The target is a GATA-type domain-containing protein from Pseudomonas.

Target sequence: MNCYICGVEAEAAYPYDGGERVTCRDCGVYQITDAVLRELGPRQLSLVGMREDLHRQRQIDAKLVADINTETVIWA

Starting nanobody (VHH), numbered sequentially along its chain: QLQLVESGGGLVQAGGSMRLSCAASGSSKTSMSGWHRQAPGKQRELVAAIRGRETNYDDSVKGRFTISRDNTKNTVYLQMNSLKVEDTAVYYCARLERLGGGEEYWGQGTQVTVSS

Co-folded model of the target and the binder:
Amino acid sequence: MNCYICGVEAEAAYPYDGGERVTCRDCGVYQITDAVLRELGPRQLSLVGMREDLHRQRQIDAKLVADINTETVIWA
Amino acid sequence: QLQLVESGGGLVQAGGSMRLSCAASGSSKTSMSGWHRQAPGKQRELVAAIRGRETNYDDSVKGRFTISRDNTKNTVYLQMNSLKVEDTAVYYCARLERLGGGEEYWGQGTQVTVSS
Repeated sequence: MNCYICGVEAEAAYPYDGGERVTCRDCGVYQITDAVLRELGPRQLSLVGMREDLHRQRQIDAKLVADINTETVIWA
Repeated sequence: QLQLVESGGGLVQAGGSMRLSCAASGSSKTSMSGWHRQAPGKQRELVAAIRGRETNYDDSVKGRFTISRDNTKNTVYLQMNSLKVEDTAVYYCARLERLGGGEEYWGQGTQVTVSS
């Protein structure tokens, strides 16, 4: 499957507690909720904005998997 | 623009307790908060983080420290119990804000000194 942020083939992607956990070589490991996933198609994640947000989350705590949910998502 | 004001630091004897506060001045929508610390001659390290209802703690503070927040006061706390000399450091709060374009903000730091 392809990374939801950048479209590159993901190294791993699997269901995880109300969403998916994705490992992307370019965007890193992140989790994305089913609520956000249901809005994909007519809407697309911002490439630059979403990567910056995940990076900033990791600056605060690199051990929590960075999260994309309806409150934090950055759309294109 | 957002400013973070840390308070609650100071001198405490080993075994004691202390509560740090991190209040935001101005409008904010915080999605994630954390506390880091830096002891003299060491790298800054994560102490605790909170995101929604998820919390994470460095192994050295688990069971002794508790991160919490009060959204009505726009304040994040770090309750520190059973303090040890090795907890001596400058403590920094951090927040990831959503209102101003998704920026991370860091406090100025507050000194915590634990004496034996």

All structures, and all judgments of stronger, weaker or unchanged binding, are computed rather than measured.

Step 1 is S31D in the binder's CDR1, where serine only grazes target T72. The S31D variant is predicted to bind the target better and becomes the template, the best design so far on which further swaps are made. Aspartate also only grazes T72, so the contacts do not explain the gain.

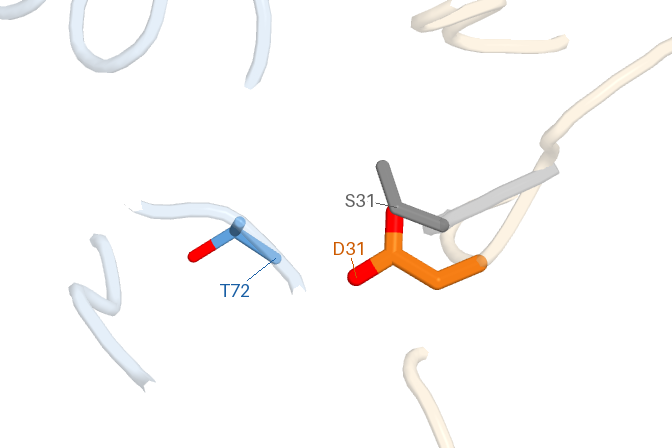
S31D beside target T72, with the old side chain in gray, the new one in orange and the target in blue. Each close-up shows one of several predicted models, with close polar atoms joined by dashes; the description keeps to bonds found in a majority of the models.

Step 2 pairs M32L in CDR1 with G102S in CDR3. Methionine rests against target Q57, I60 and D61, while glycine brushes target R56. Predicted affinity (M32L, G102S): no real departure from the template, which stays. Leucine keeps Q57 and I60 but not D61, and serine hydrogen-bonds to target D53 and, through its backbone, to R56. Elsewhere, binder Y57 gains a backbone hydrogen bond to target K63, and binder R51 leaves target D67. The gains and losses may cancel.

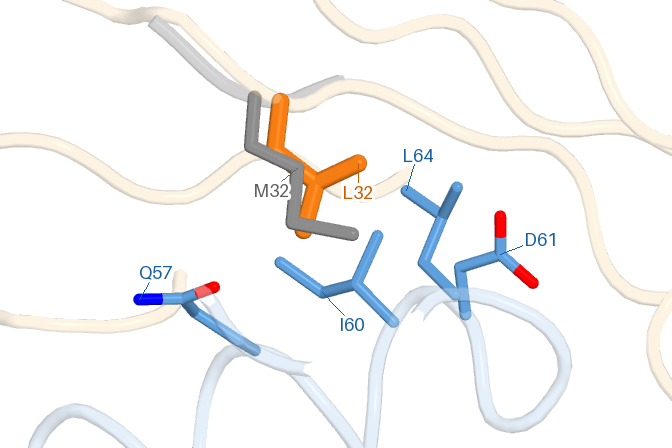
M32L with target Q57, I60, D61 and L64.

Step 3 is D58W in CDR2, where aspartate makes marginal contact with target K63. Predicted outcome for D58W: a large loss of affinity. The variant cannot be placed reliably on the target. Tryptophan's bulk, or the removal of a negative charge near the lysine, could be responsible.

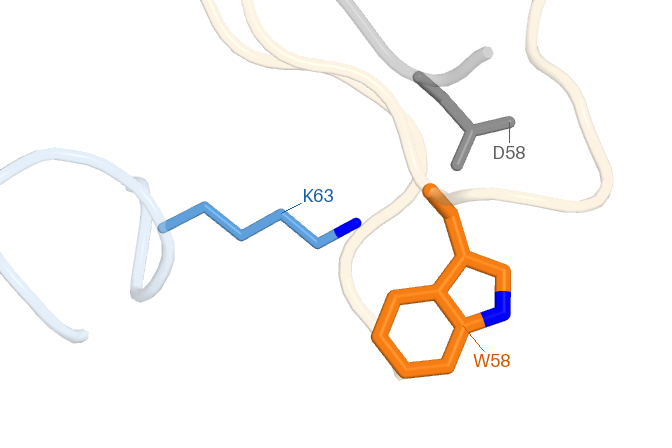
D58W beside target K63.

Step 4 is M32E, replacing the CDR1 methionine that lies against target Q57, I60 and D61. Its computed effect is strongly unfavorable for binding. No dependable complex emerges. A likely reason is that glutamate brings a charge against nonpolar I60 and close to the like-charged D61.

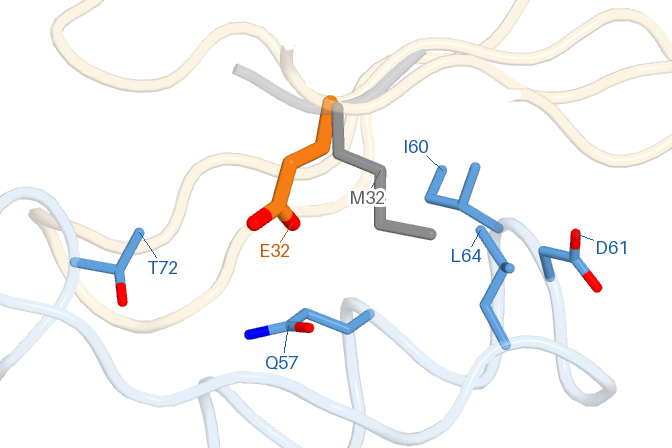
M32E laid onto the template's pose, with target Q57, I60, D61, L64 and T72.

Step 5 is R98H in CDR3, where arginine forms a salt bridge with target D53 and leans on target T72. For R98H, the predicted direction of binding is sharply downward. The bound arrangement is too uncertain to read. Histidine is shorter and mostly uncharged, so it probably cannot span the target's helix and loop as arginine does.

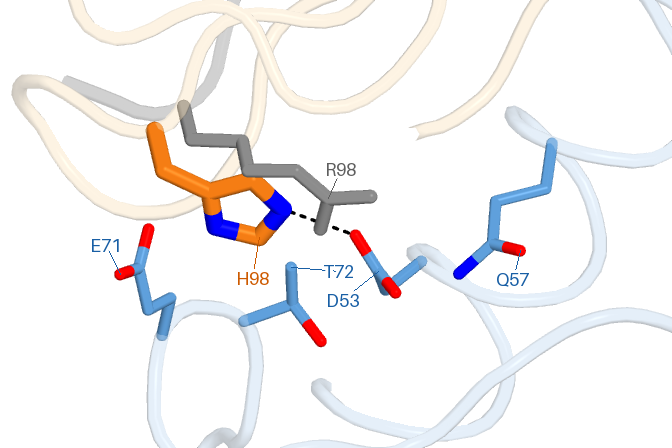
R98H with target D53, Q57, E71 and T72.

Step 6 is E104L in CDR3. Glutamate lies against target R56 and Q59 and forms a salt bridge with the arginine. The E104L variant is expected to bind the target better, and it becomes the template. Leucine gives up the salt bridge but keeps both neighbors and reaches target I60. Binder A94 also meets I60, while binder M32 loses target D61. Covering the nonpolar isoleucine seems to be worth more than the charge pair.

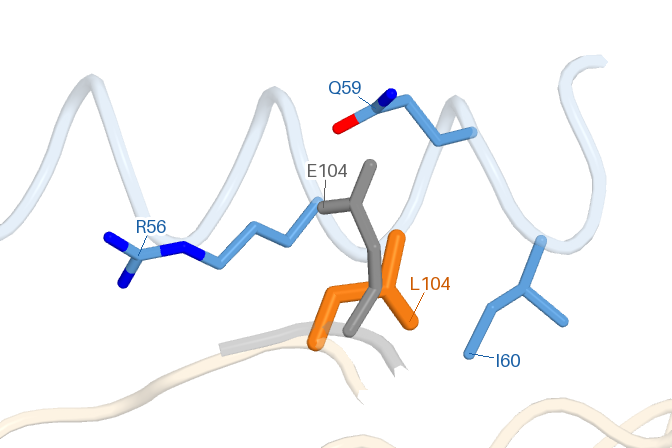
E104L with target R56, Q59 and I60.

Step 7 is E54L in CDR2, where glutamate sits against target L64. Predicted affinity (E54L): a steep decline from the template. The variant has no credible docked position. A leucine next to a leucine looks compatible, so the old contact does not account for this. Glutamate may help through its charge or by supporting the loop's shape.

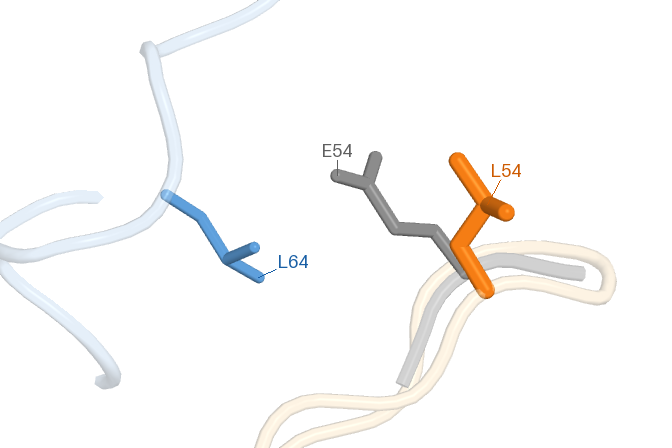
E54L laid onto the template's pose, beside target L64.

Step 8 is S33L in CDR1, where serine just reaches target I60. Predicted outcome for S33L: essentially no change in affinity, and the template keeps serine. Leucine engages I60 no more closely, which suggests that its extra bulk lies away from the interface. Binder T30 now touches target E71, binder R51 forms a salt bridge with target D67, and binder R98 meets target Q57, all without a net benefit.

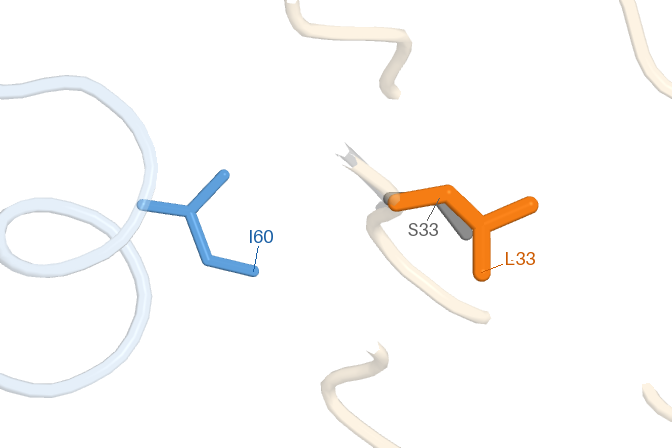
S33L beside target I60.

Step 9 is A49K in CDR2, where alanine's methyl group abuts target D61. The modelled effect is strongly unfavorable for binding. No trustworthy structure of the complex results. Lysine could in principle pair with the aspartate, but where a methyl group already makes contact, there is probably too little room for a long side chain.

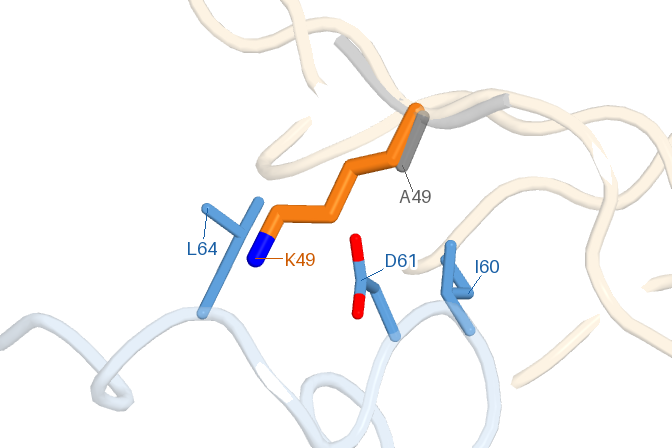
A49K laid onto the template's pose, with target I60, D61 and L64.

Step 10 combines N56V in CDR2 with L104M in CDR3. The binder's asparagine hydrogen-bonds to target D61 and lies against D61 and L64, while its leucine covers target R56, Q59 and I60. For this pair, the computed direction of binding is sharply downward. The binder's placement becomes uncertain. Valine cannot make the side-chain hydrogen bond, which is a plausible cause, but the effects of the two swaps cannot be separated.

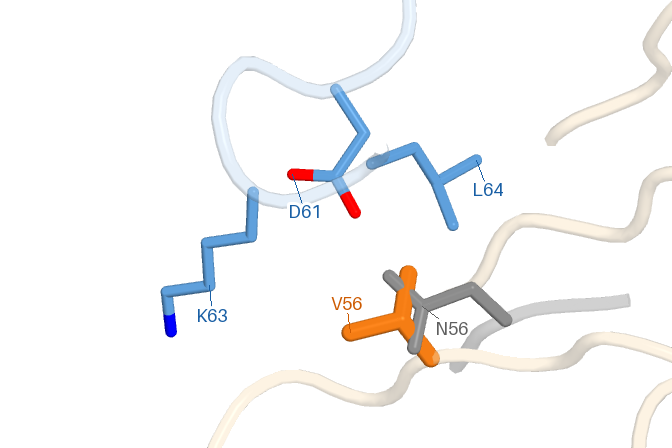
N56V with target D61, K63 and L64.

Step 11 is G101A in CDR3, where glycine skims target R56 and I74. The G101A variant is predicted to bind the target about as well, and the template is unchanged. Alanine has the same faint contacts, so the loop appears to accept a methyl group without making use of it.

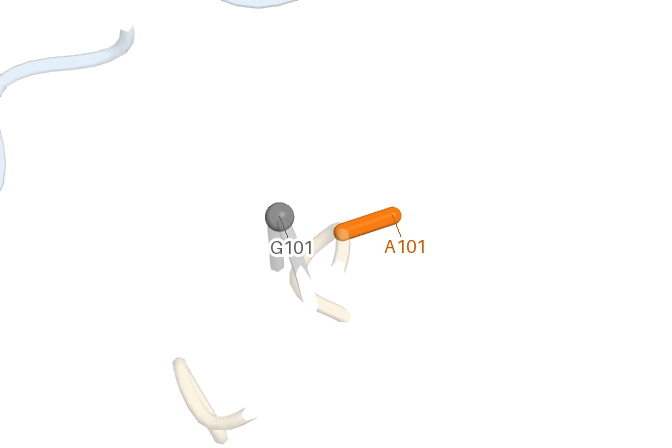
G101A, with no target residue near enough to be drawn.

Step 12 is R98K, replacing the CDR3 arginine that pairs with target D53 and rests on target T72. Predicted affinity (R98K): a decline from the template. Lysine hydrogen-bonds to the backbone of target E71 and V73 instead, and binder D31 settles against T72. The salt bridge is gone although the charge remains, suggesting that arginine's reach and broad guanidinium group matter.

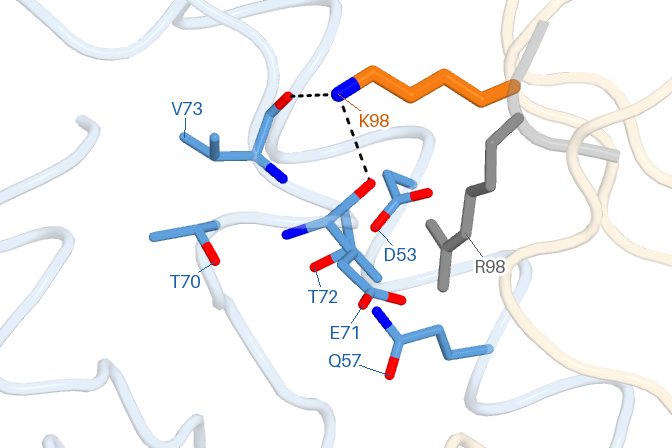
R98K with target D53, Q57, T70, E71, T72 and V73.

Step 13 is R98E, which reverses the charge of the same binder residue next to target D53 and T72. Predicted outcome for R98E: a loss of affinity. Glutamate merely brushes target E71, while binder D31 gains contact with T72 and binder G101 gains a backbone hydrogen bond to target R56. Since lysine also falls short, the missing arginine contacts are a likelier explanation than charge repulsion alone.

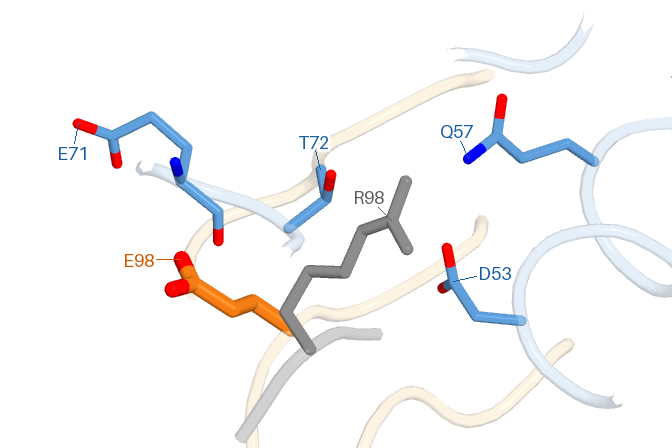
R98E with target D53, Q57, E71 and T72.

Step 14 is L96N in CDR3, where leucine lies along R56 and Q57 of the target helix. The computed effect is about neutral for binding, so the template keeps leucine. Asparagine stays against R56 and hydrogen-bonds to it and to target D53. Binder D31 and M32 gain contact with target T72 and D61, respectively. Binder N56 loses its packing against D61, and binder G102 its backbone hydrogen bond to target R56. The new polar contacts seem only to offset what is lost.

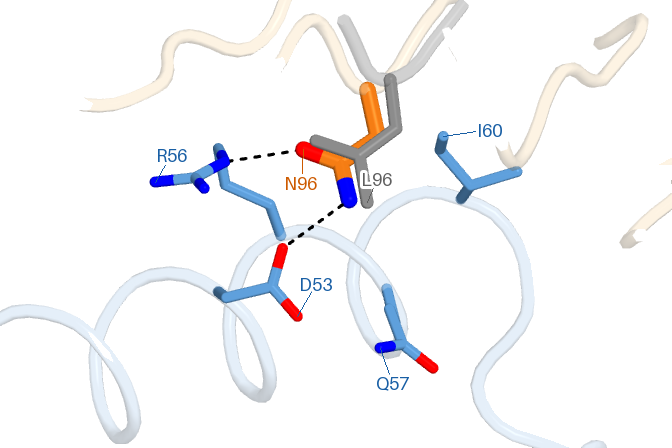
L96N with target D53, R56, Q57 and I60.

Step 15 joins D31I in CDR1 with E103G in CDR3. Aspartate hardly reaches target T72, and glutamate hardly reaches target R56. For this pair, the predicted direction of binding is upward, and both swaps enter the template. Isoleucine sits against T72, while glycine remains at the fringe of R56. Binder R98 adds a hydrogen bond to the T72 backbone and a contact with target I74. A closer fit to this target loop may explain the gain, though neither swap can be credited alone.

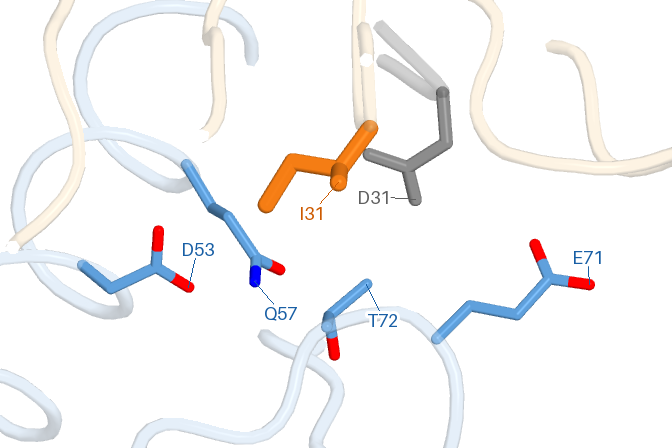
D31I with target D53, Q57, E71 and T72.

Step 16 is G34L in CDR1, where glycine lightly touches target I60. The G34L variant is predicted to bind the target far worse. It yields no reliable bound structure. Binder M32, A94 and L104 already surround I60, so an added leucine probably crowds that space or disturbs the nanobody's own packing.

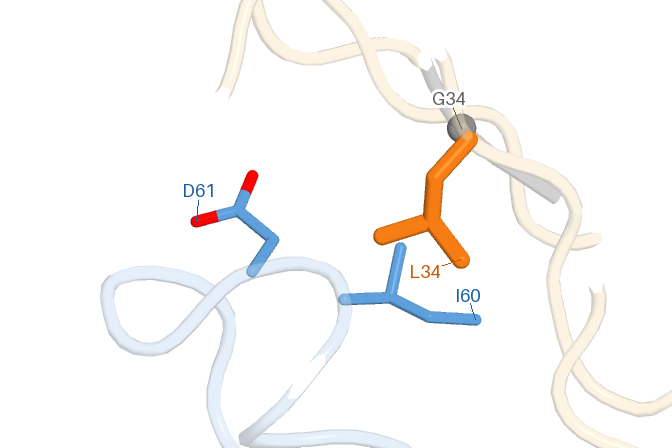
G34L laid onto the template's pose, with target I60 and D61.

Step 17 is R51Q in CDR2. Arginine hydrogen-bonds to target Q57 and the backbone of target V65, and rests against target D67. Predicted affinity (R51Q): a steep decline from the template. Glutamine keeps only the bond to Q57. Binder E54 also loses its packing against target L64, as does binder R98 against target T72. The longer, charged arginine appears to tie the target's helix and adjoining loop to the binder, steadying other contacts too.

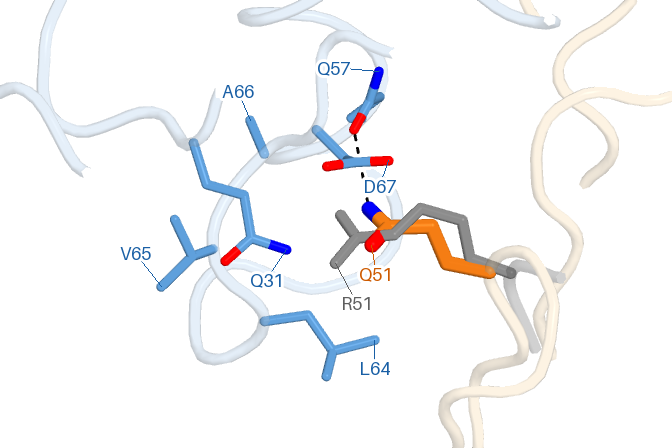
R51Q with target Q31, Q57, L64, V65, A66 and D67.

Step 18 is R98N in CDR3. In this template, arginine forms a salt bridge with target D53, hydrogen-bonds to the backbone of target T72, and lies against T72 and I74. Predicted outcome for R98N: a loss of affinity. Asparagine makes only a hydrogen bond to the backbone of target E71, and is probably too short to bridge helix and loop. The contacts do not show why histidine, on an earlier template, costs more than the other replacements here.

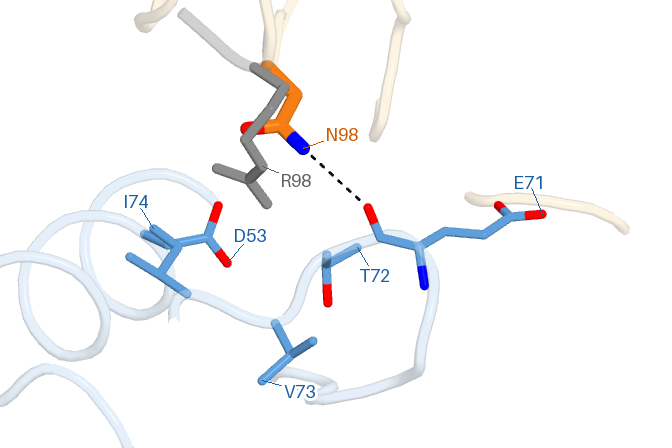
R98N with target D53, E71, T72, V73 and I74.

The best design overall is the template from step 15, which differs from the start by S31I (by way of aspartate), E103G and E104L. It is predicted to bind far better than the start, and its modelled interface is moderately confident.

Final sequence: QLQLVESGGGLVQAGGSMRLSCAASGSSKTIMSGWHRQAPGKQRELVAAIRGRETNYDDSVKGRFTISRDNTKNTVYLQMNSLKVEDTAVYYCARLERLGGGGLYWGQGTQVTVSS

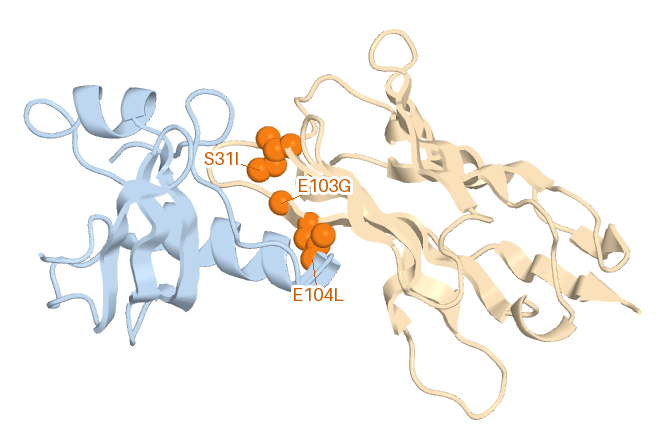
The whole final complex, with the target in pale blue, the binder in pale orange and the side chains that differ from the start as orange spheres.

The predictions favor a binder that covers target I60 with nonpolar side chains and holds the surrounding helix and loops with well-placed polar ones. Binder M32, A94 and L104 supply the cover, while framework H36 hydrogen-bonds to the I60 backbone and framework L46 rests on target D61. Arginine is preferred at binder position 51, reaching target Q57, V65 and D67, and at position 98, reaching target D53, T72 and I74. Binder E54 is worth keeping beside target L64. The models also favor binder N56 for its hydrogen bond to target D61 and binder I31 against target T72, although both preferences rest on paired swaps.

The predictions argue against large side chains at binder positions 34, 49 and 58, a negative charge at 32, leucine at 54, and replacing either anchoring arginine, even with lysine at 98. Binder positions 33, 96 and 101 tolerate the swaps tried, as does the M32L and G102S pair, but extra bulk or hydrogen bonds there bring no predicted gain.